The target is a DUF6894 domain-containing protein from Microvirga, possibly a single domain of it: MRCFFHLVSTHESILDDTGIEFADLAAMQHEAARAIYELRQDDHNYEANWRDWQLNVVDEAGTLLMSVRLDMPPA

The starting design is a 72-residue minibinder: SSKYDSEKTIERLQNILNELKNGDMPKSIIIPAKLLFRIHYRALIKLSDDDDIKELAEKLKKEFEEVAKEKQ

The two are predicted to dock like this:
Amino acid sequence: MRCFFHLVSTHESILDDTGIEFADLAAMQHEAARAIYELRQDDHNYEANWRDWQLNVVDEAGTLLMSVRLDMPPA
Amino acid sequence: SSKYDSEKTIERLQNILNELKNGDMPKSIIIPAKLLFRIHYRALIKLSDDDDIKELAEKLKKEFEEVAKEKQ
Repeated sequence: MRCFFHLVSTHESILDDTGIEFADLAAMQHEAARAIYELRQDDHNYEANWRDWQLNVVDEAGTLLMSVRLDMPPA
Repeated sequence: SSKYDSEKTIERLQNILNELKNGDMPKSIIIPAKLLFRIHYRALIKLSDDDDIKELAEKLKKEFEEVAKEKQ
């Protein structure tokens, strides 16, 4: 399944026009979570830097597969 | 084929790096661009069977991290 990783805020967006092929939903969710985790570890001011941003992952049909607020710490 | 997708992913990584280097990327965009870069990089490393593509991706990641550190 091909997944597109859109980054959106109230004022701006970065649309992923490339996408990534994953074996299944769980594989996609795992890789997205790892990427977010790694960047949060590297960012001393992650809440301020990620304020108002979220990751919206959609399929080729535009169906929302995953949505993550990036300014919130993991549970 | 997966080679076509890998080449398009490399092009995406290069384009993000170039925008960062050229100074045309507003600070508000640098942070989400880091995440987009990381996601595509991780997928390429995990999914590609082409060692030359992986080596190029690793070079792009190192350069991206160096430039991003300088821009902060």

The target's site combines hydrophobic residues, including Phe5, Leu7, Ile14, Leu39, Trp50 and Trp53, with acidic ones such as Asp16, Glu31 and Glu38. The binder meets it mainly through helix 2. All structures and effects on binding here are computed estimates, not measurements.

Each step modifies the reference, the best design so far. Substituted residues belong to the binder, and the partners they contact belong to the target.

## Step 1

Arg12, in helix 1, hydrogen-bonds to the backbone of target Leu15. What does R12Q do?

Prediction: A gain, so this becomes the reference. Gln12 hydrogen-bonds to Thr18 instead. A shorter, neutral side chain may suit this loop better.

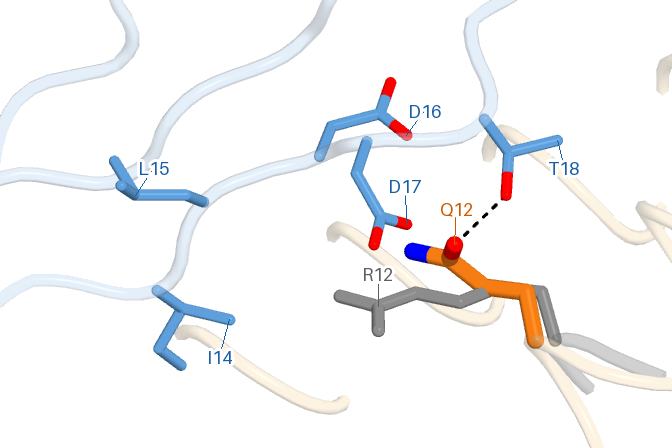
R12Q near target Leu15, Asp16 and Thr18, with the old side chain gray, the new one orange and target residues blue. Throughout, dashed lines are the polar contacts of just the one model drawn; the text goes by what most predictions agree on, which may be fewer bonds.

## Step 2

His40, in helix 2, hydrogen-bonds to target Asp16 and lies against Thr18, Gly19 and Ile20. How does H40Y fare?

Prediction: It is superior by the score and is carried forward. Tyr40 keeps those contacts and adds a hydrogen bond to the Gly19 backbone, probably thanks to its longer reach. Binder Gln12 loses its bond to Thr18.

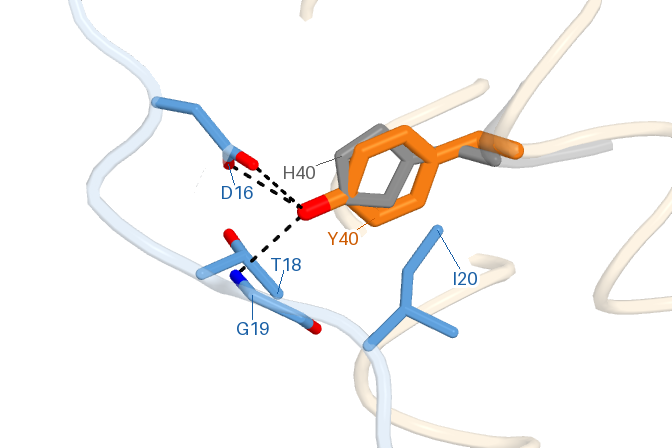
H40Y with target Asp16, Thr18, Gly19 and Ile20.

## Step 3

Pro32, in helix 2, nestles against target Leu7, Ile14 and Trp53. What follows from P32M?

Prediction: A large loss. Met32 trades Trp53 for Asp16, and binder Asp5 loses its salt bridge to target Arg2. The longer side chain seems to shift the binder's seating.

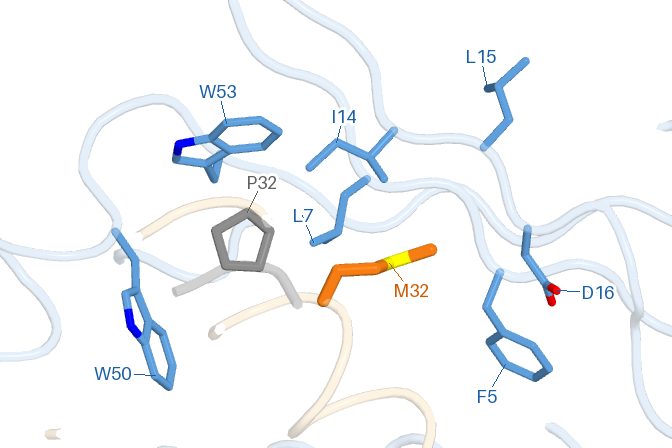
P32M among target Leu7, Ile14, Asp16 and Trp53.

## Step 4

Ala33, in helix 2, only grazes target Ile14. What is the effect of A33L?

Prediction: It is neutral, and the reference stands. Leu33 rests against Ile14, but this contact apparently adds little.

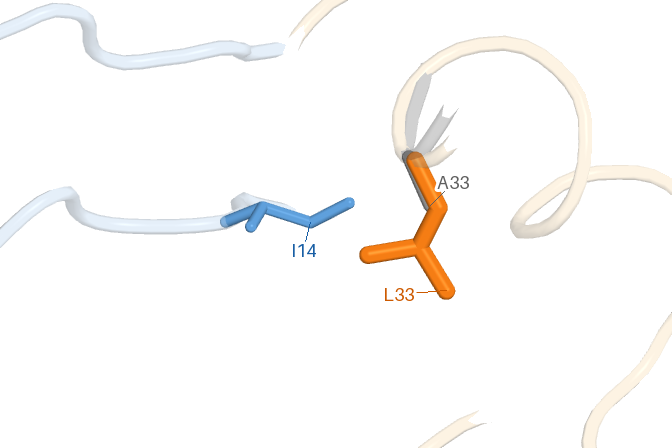
A33L beside target Ile14.

## Step 5

Asp5, in helix 1, pairs with target Arg2. In helix 2, Ile39 touches Phe5 and Tyr40 binds the Asp16–Ile20 stretch. How does D5S + I39L + Y40H compare?

Prediction: It is far inferior by the score. Leu39 adds contacts with Glu31 and Ala35, but the Arg2 salt bridge and the Gly19 hydrogen bond disappear. Undoing step 2 probably contributes, though the effects cannot be separated.

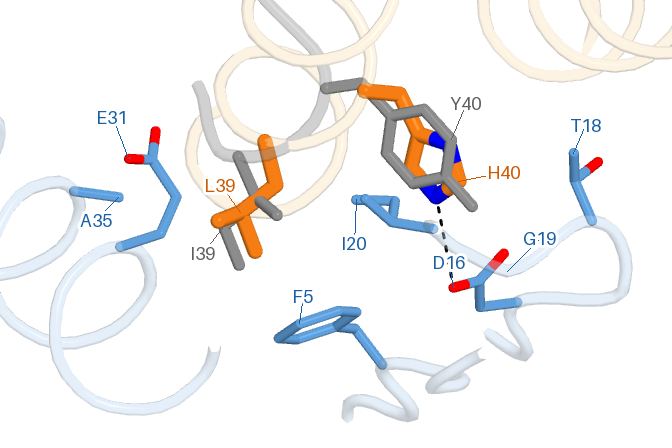
Y40H and I39L with target Phe5, Asp16, Gly19 and Ala35.

## Step 6

Ala33 sits just within reach of target Ile14. What does A33V do?

Prediction: No real change. Val33 only brushes Leu7 and Ile14, presumably too lightly to matter.

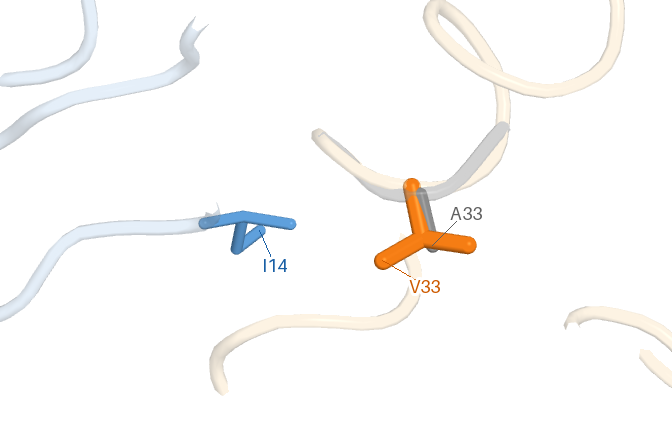
A33V beside target Ile14.

## Step 7

Lys8, in helix 1, skims target Thr18. In helix 2, Ile29 contacts Glu12, Ile14 and Trp53, and Ile31 contacts Asn49 and Trp50. What comes of K8E + I29V + I31Q?

Prediction: The set is neutral and is not kept. Glu8 takes over the Arg2 salt bridge from binder Asp5, Val29 loses Trp53, and Gln31 loses Trp50. Binder Ser28 gains a backbone hydrogen bond with Trp53, so the changes may offset one another.

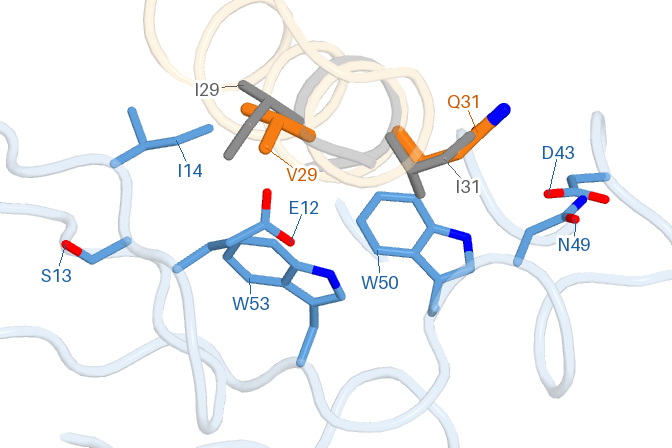
I29V and I31Q near target Ile14, Asn49, Trp50 and Trp53.

## Step 8

Ile39 leans on target Phe5. How does I39V fare?

Prediction: It is level with the reference, which stays. Val39 still reaches Phe5, suggesting that isoleucine's extra carbon is dispensable.

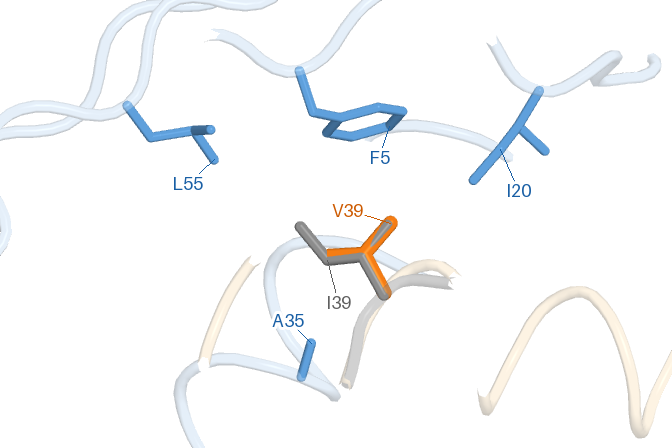
I39V near target Phe5, Ile20, Ala35 and Leu55.

## Step 9

Arg42, in helix 2, forms salt bridges with target Glu31 and Glu38 while lying near the like-charged Arg34. What happens with R42F?

Prediction: It is deleterious. Phe42 lies against Arg34, Ala35 and Glu38 but cannot form salt bridges, and binder Lys46 loses its own to Glu31. The lost attraction likely outweighs any relief from repulsion.

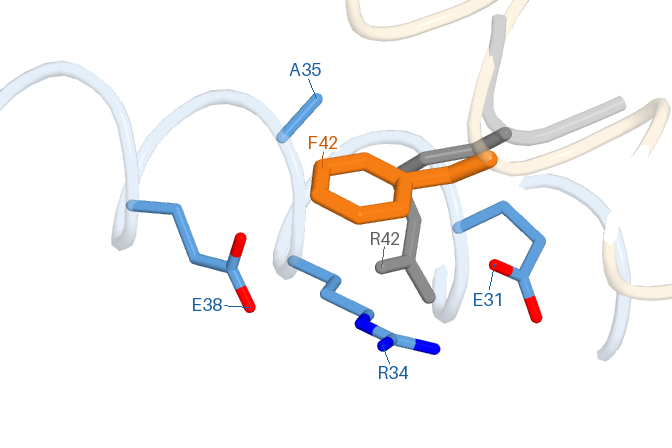
R42F with target Glu31, Arg34, Ala35 and Glu38.

## Step 10

Ile29 contacts target Glu12, Ile14 and Trp53, Ile31 contacts Asn49 and Trp50, and Lys34, also in helix 2, grazes Leu39. What does I29W + I31Q + K34R do?

Prediction: The combination is beneficial and becomes the reference. Trp29 keeps the old contacts and hydrogen-bonds to Glu12. Gln31 touches Trp50 and hydrogen-bonds to Asp43, while Arg34 rests on Leu39 and forms a salt bridge with Asp43. Pairing packing with polar bonds plausibly helps, but no single substitution can take the credit.

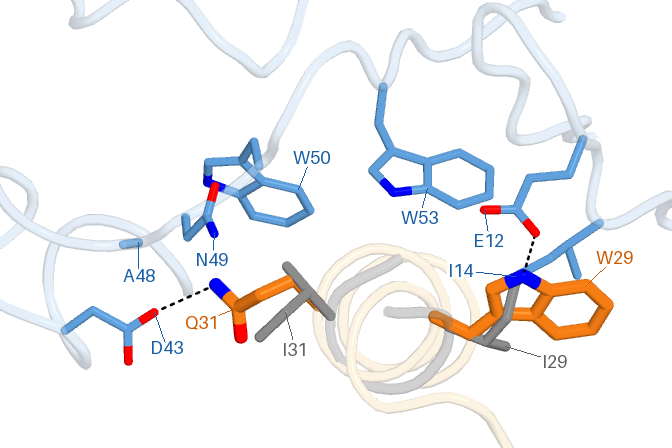
I29W and I31Q with target Glu12, Asp43, Trp50 and Trp53.

## Step 11

Ala33 still makes only glancing contact with target Ile14. What is the effect of A33Y?

Prediction: Essentially no change, so alanine stays. Tyr33 lies against Ile14, and binder Arg34 loses its salt bridge to Asp43. Position 33 appears peripheral, given the range of sizes it accepts.

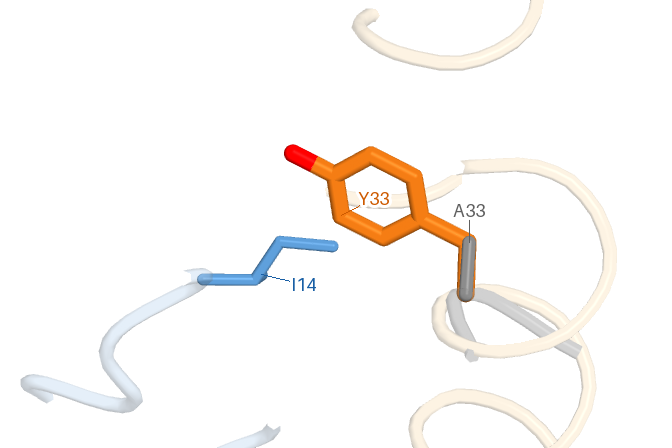
A33Y beside target Ile14.

## Step 12

Lys8 skims target Arg2 and Thr18, and Gln12 now hydrogen-bonds to Asp16 and touches Thr18. Glu65, in helix 3, has no lasting partner. How does K8R + Q12R + E65A compare?

Prediction: It is inferior by the score. Arg12 forms a salt bridge with Asp16, and Arg8 bonds to the Thr18 backbone but sits close to Arg2. Ala65 makes no lasting contact. Charge repulsion and the reversal of step 1 may both contribute.

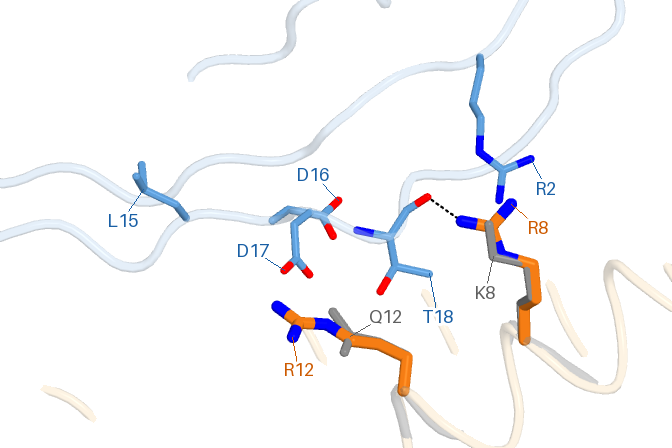
Q12R and K8R near target Arg2, Asp16 and Thr18.

## Step 13

Pro32 now contacts target Leu7, Ile14, Trp50 and Trp53. Arg42 pairs with Glu31 and Glu38, and Lys46, further along helix 2, with Glu31. What follows from P32F + R42Q + K46S?

Prediction: A large loss. Phe32 loses both tryptophans, while Gln42 and Ser46 offer only hydrogen bonds in place of salt bridges. Crowding and lost charge are both plausible causes, echoing steps 3 and 9.

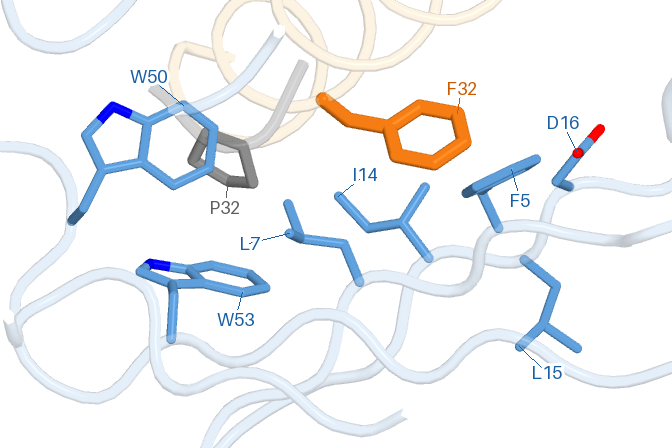
P32F among target Leu7, Ile14, Trp50 and Trp53.

## Step 14

Glu55, in helix 3, has no persistent contact with the target. What does E55K do?

Prediction: It is neutral and is not adopted. Lys55 finds no partner either, which probably explains why the charge reversal matters so little.

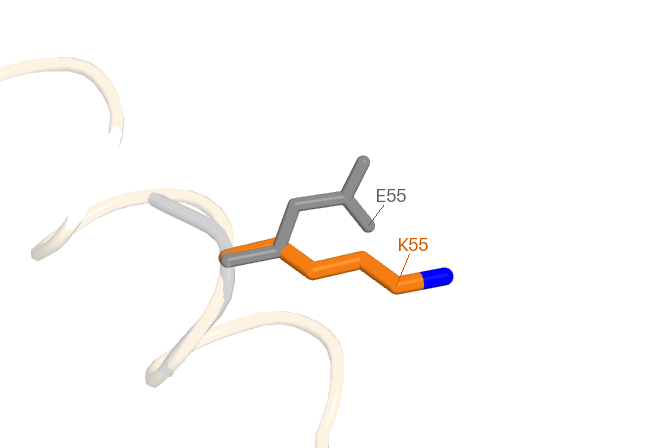
E55K, with no target residue close enough to draw.

## Step 15

Pro32 sits among target Leu7, Ile14, Trp50 and Trp53, with binder Trp29 nearby. How does P32M fare in this reference?

Prediction: The substitution is deleterious. Met32 reaches Leu70 but leaves Ile14, and binder Trp29 loses its Glu12 hydrogen bond and its contact with Trp53. The added length again seems to displace neighbors.

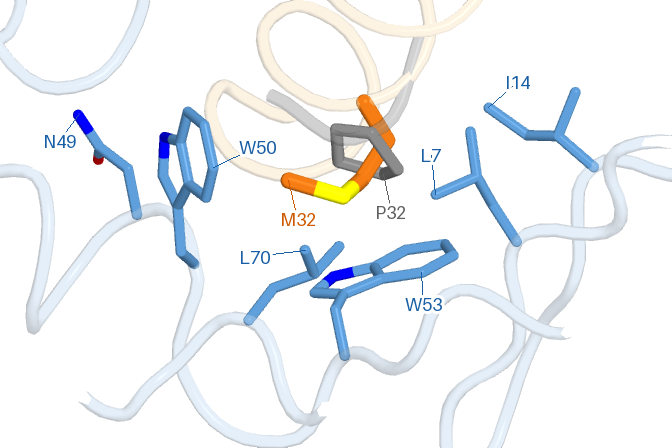
P32M among target Leu7, Trp50, Trp53 and Leu70.

## Step 16

Asp5 pairs with target Arg2, Arg34 with Asp43, and Arg42 with Glu31 and Glu38. What comes of D5V + R34A + R42M?

Prediction: The variant is far inferior by the score. Val5 loses contact, Ala34 only grazes Leu39, and Met42 retains packing alone. Binder Arg38 also loses its salt bridge to Asp42. The combined loss of charge pairing is the likely cause.

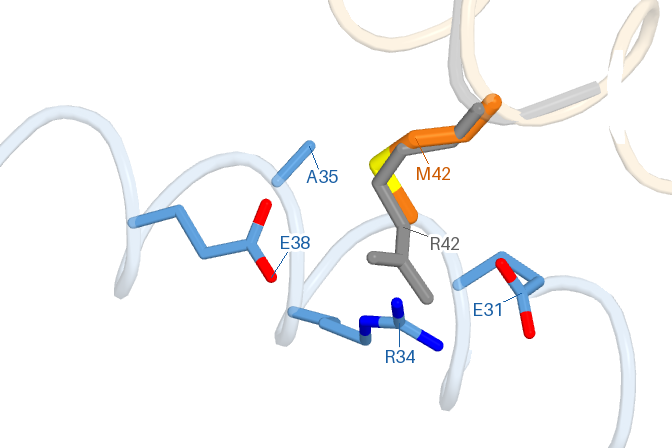
R42M with target Glu31, Arg34, Ala35 and Glu38.

## Step 17

Leu35, in helix 2, sits among target Ala35, Ile36, Leu39, Trp50 and Leu70. Arg34 pairs with Asp43, and Tyr40 bonds to Asp16 and Gly19. What happens with R34Q + L35N + Y40A?

Prediction: A large loss, with a binding arrangement too uncertain to assign contacts. A polar asparagine probably suits this hydrophobic pocket poorly, but removing the tyrosine ring and the arginine charge could matter too.

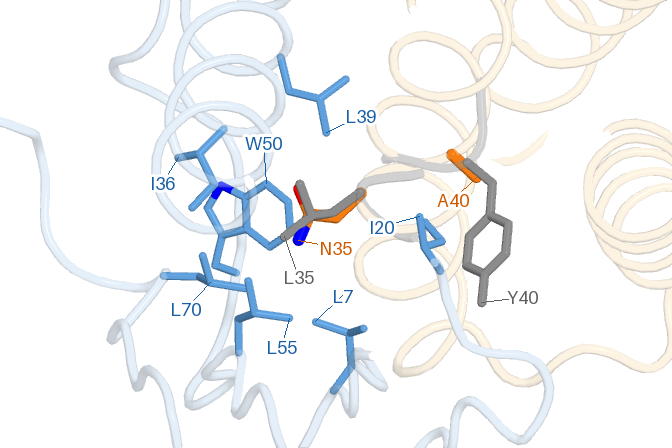
L35N and Y40A, laid onto the reference pose, near target Ile20, Ile36, Leu39 and Trp50.

## Step 18

In helix 2, Ser28 and Trp29 both hydrogen-bond to target Glu12, and Trp29 and Pro32 both contact Ile14 and Trp53. What does S28E + W29E + P32W do?

Prediction: It is strongly deleterious. Both glutamates make only faint contact, and Trp32 touches Leu7 and Ile14 but neither target tryptophan. Repulsion from Glu12 and excess bulk at position 32 may both contribute.

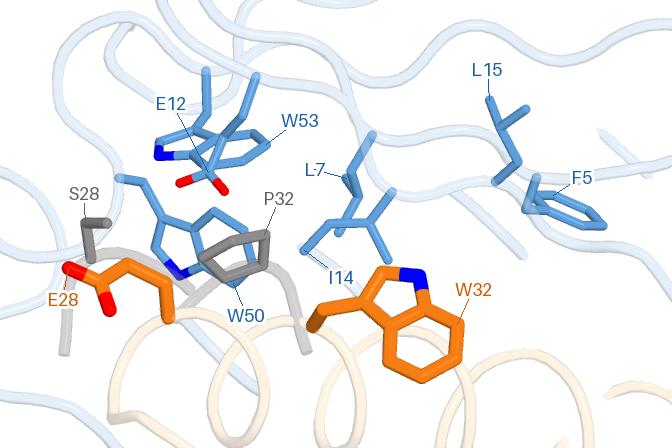
P32W and S28E near target Leu7, Glu12, Ile14 and Trp53.

## What the target wants

The best design comes from step 10 and carries R12Q + I29W + I31Q + K34R + H40Y. It is far superior to the start by the score, with a confidently predicted interface: SSKYDSEKTIEQLQNILNELKNGDMPKSWIQPARLLFRIYYRALIKLSDDDDIKELAEKLKKEFEEVAKEKQ

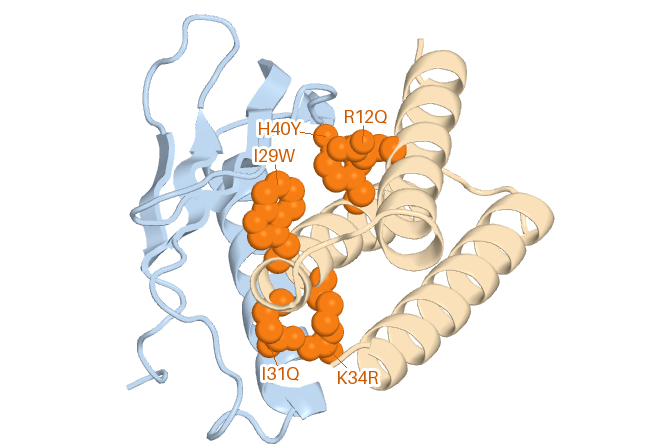
The final complex, with the target pale blue, the binder pale orange and side chains that differ from the start as orange spheres.

The predictions favor a hydrophobic center on binder helix 2. Compact Pro32 fits among target Leu7, Ile14, Trp50 and Trp53, and Leu35 fills the neighboring pocket, though it is never tested alone. Isoleucine or valine at position 39 covers target Phe5.

Around this center they favor side chains that both pack and make polar bonds: Tyr40 and Gln12 at the target's Asp16 loop and, as a group, Trp29 at target Glu12 with Gln31 and Arg34 at target Asp43. Binder Arg42, alongside Arg38 and Lys46, supplies positive charge to the acidic target helix, while an acidic residue in helix 1 pairs with target Arg2. Positions 33 and 55 tolerate the changes tried.

The predictions argue most clearly against enlarging Pro32 or replacing Arg42 with an uncharged residue. On the weaker evidence of combined substitutions, they also disfavor a polar residue at position 35, acids facing target Glu12 and arginine beside target Arg2.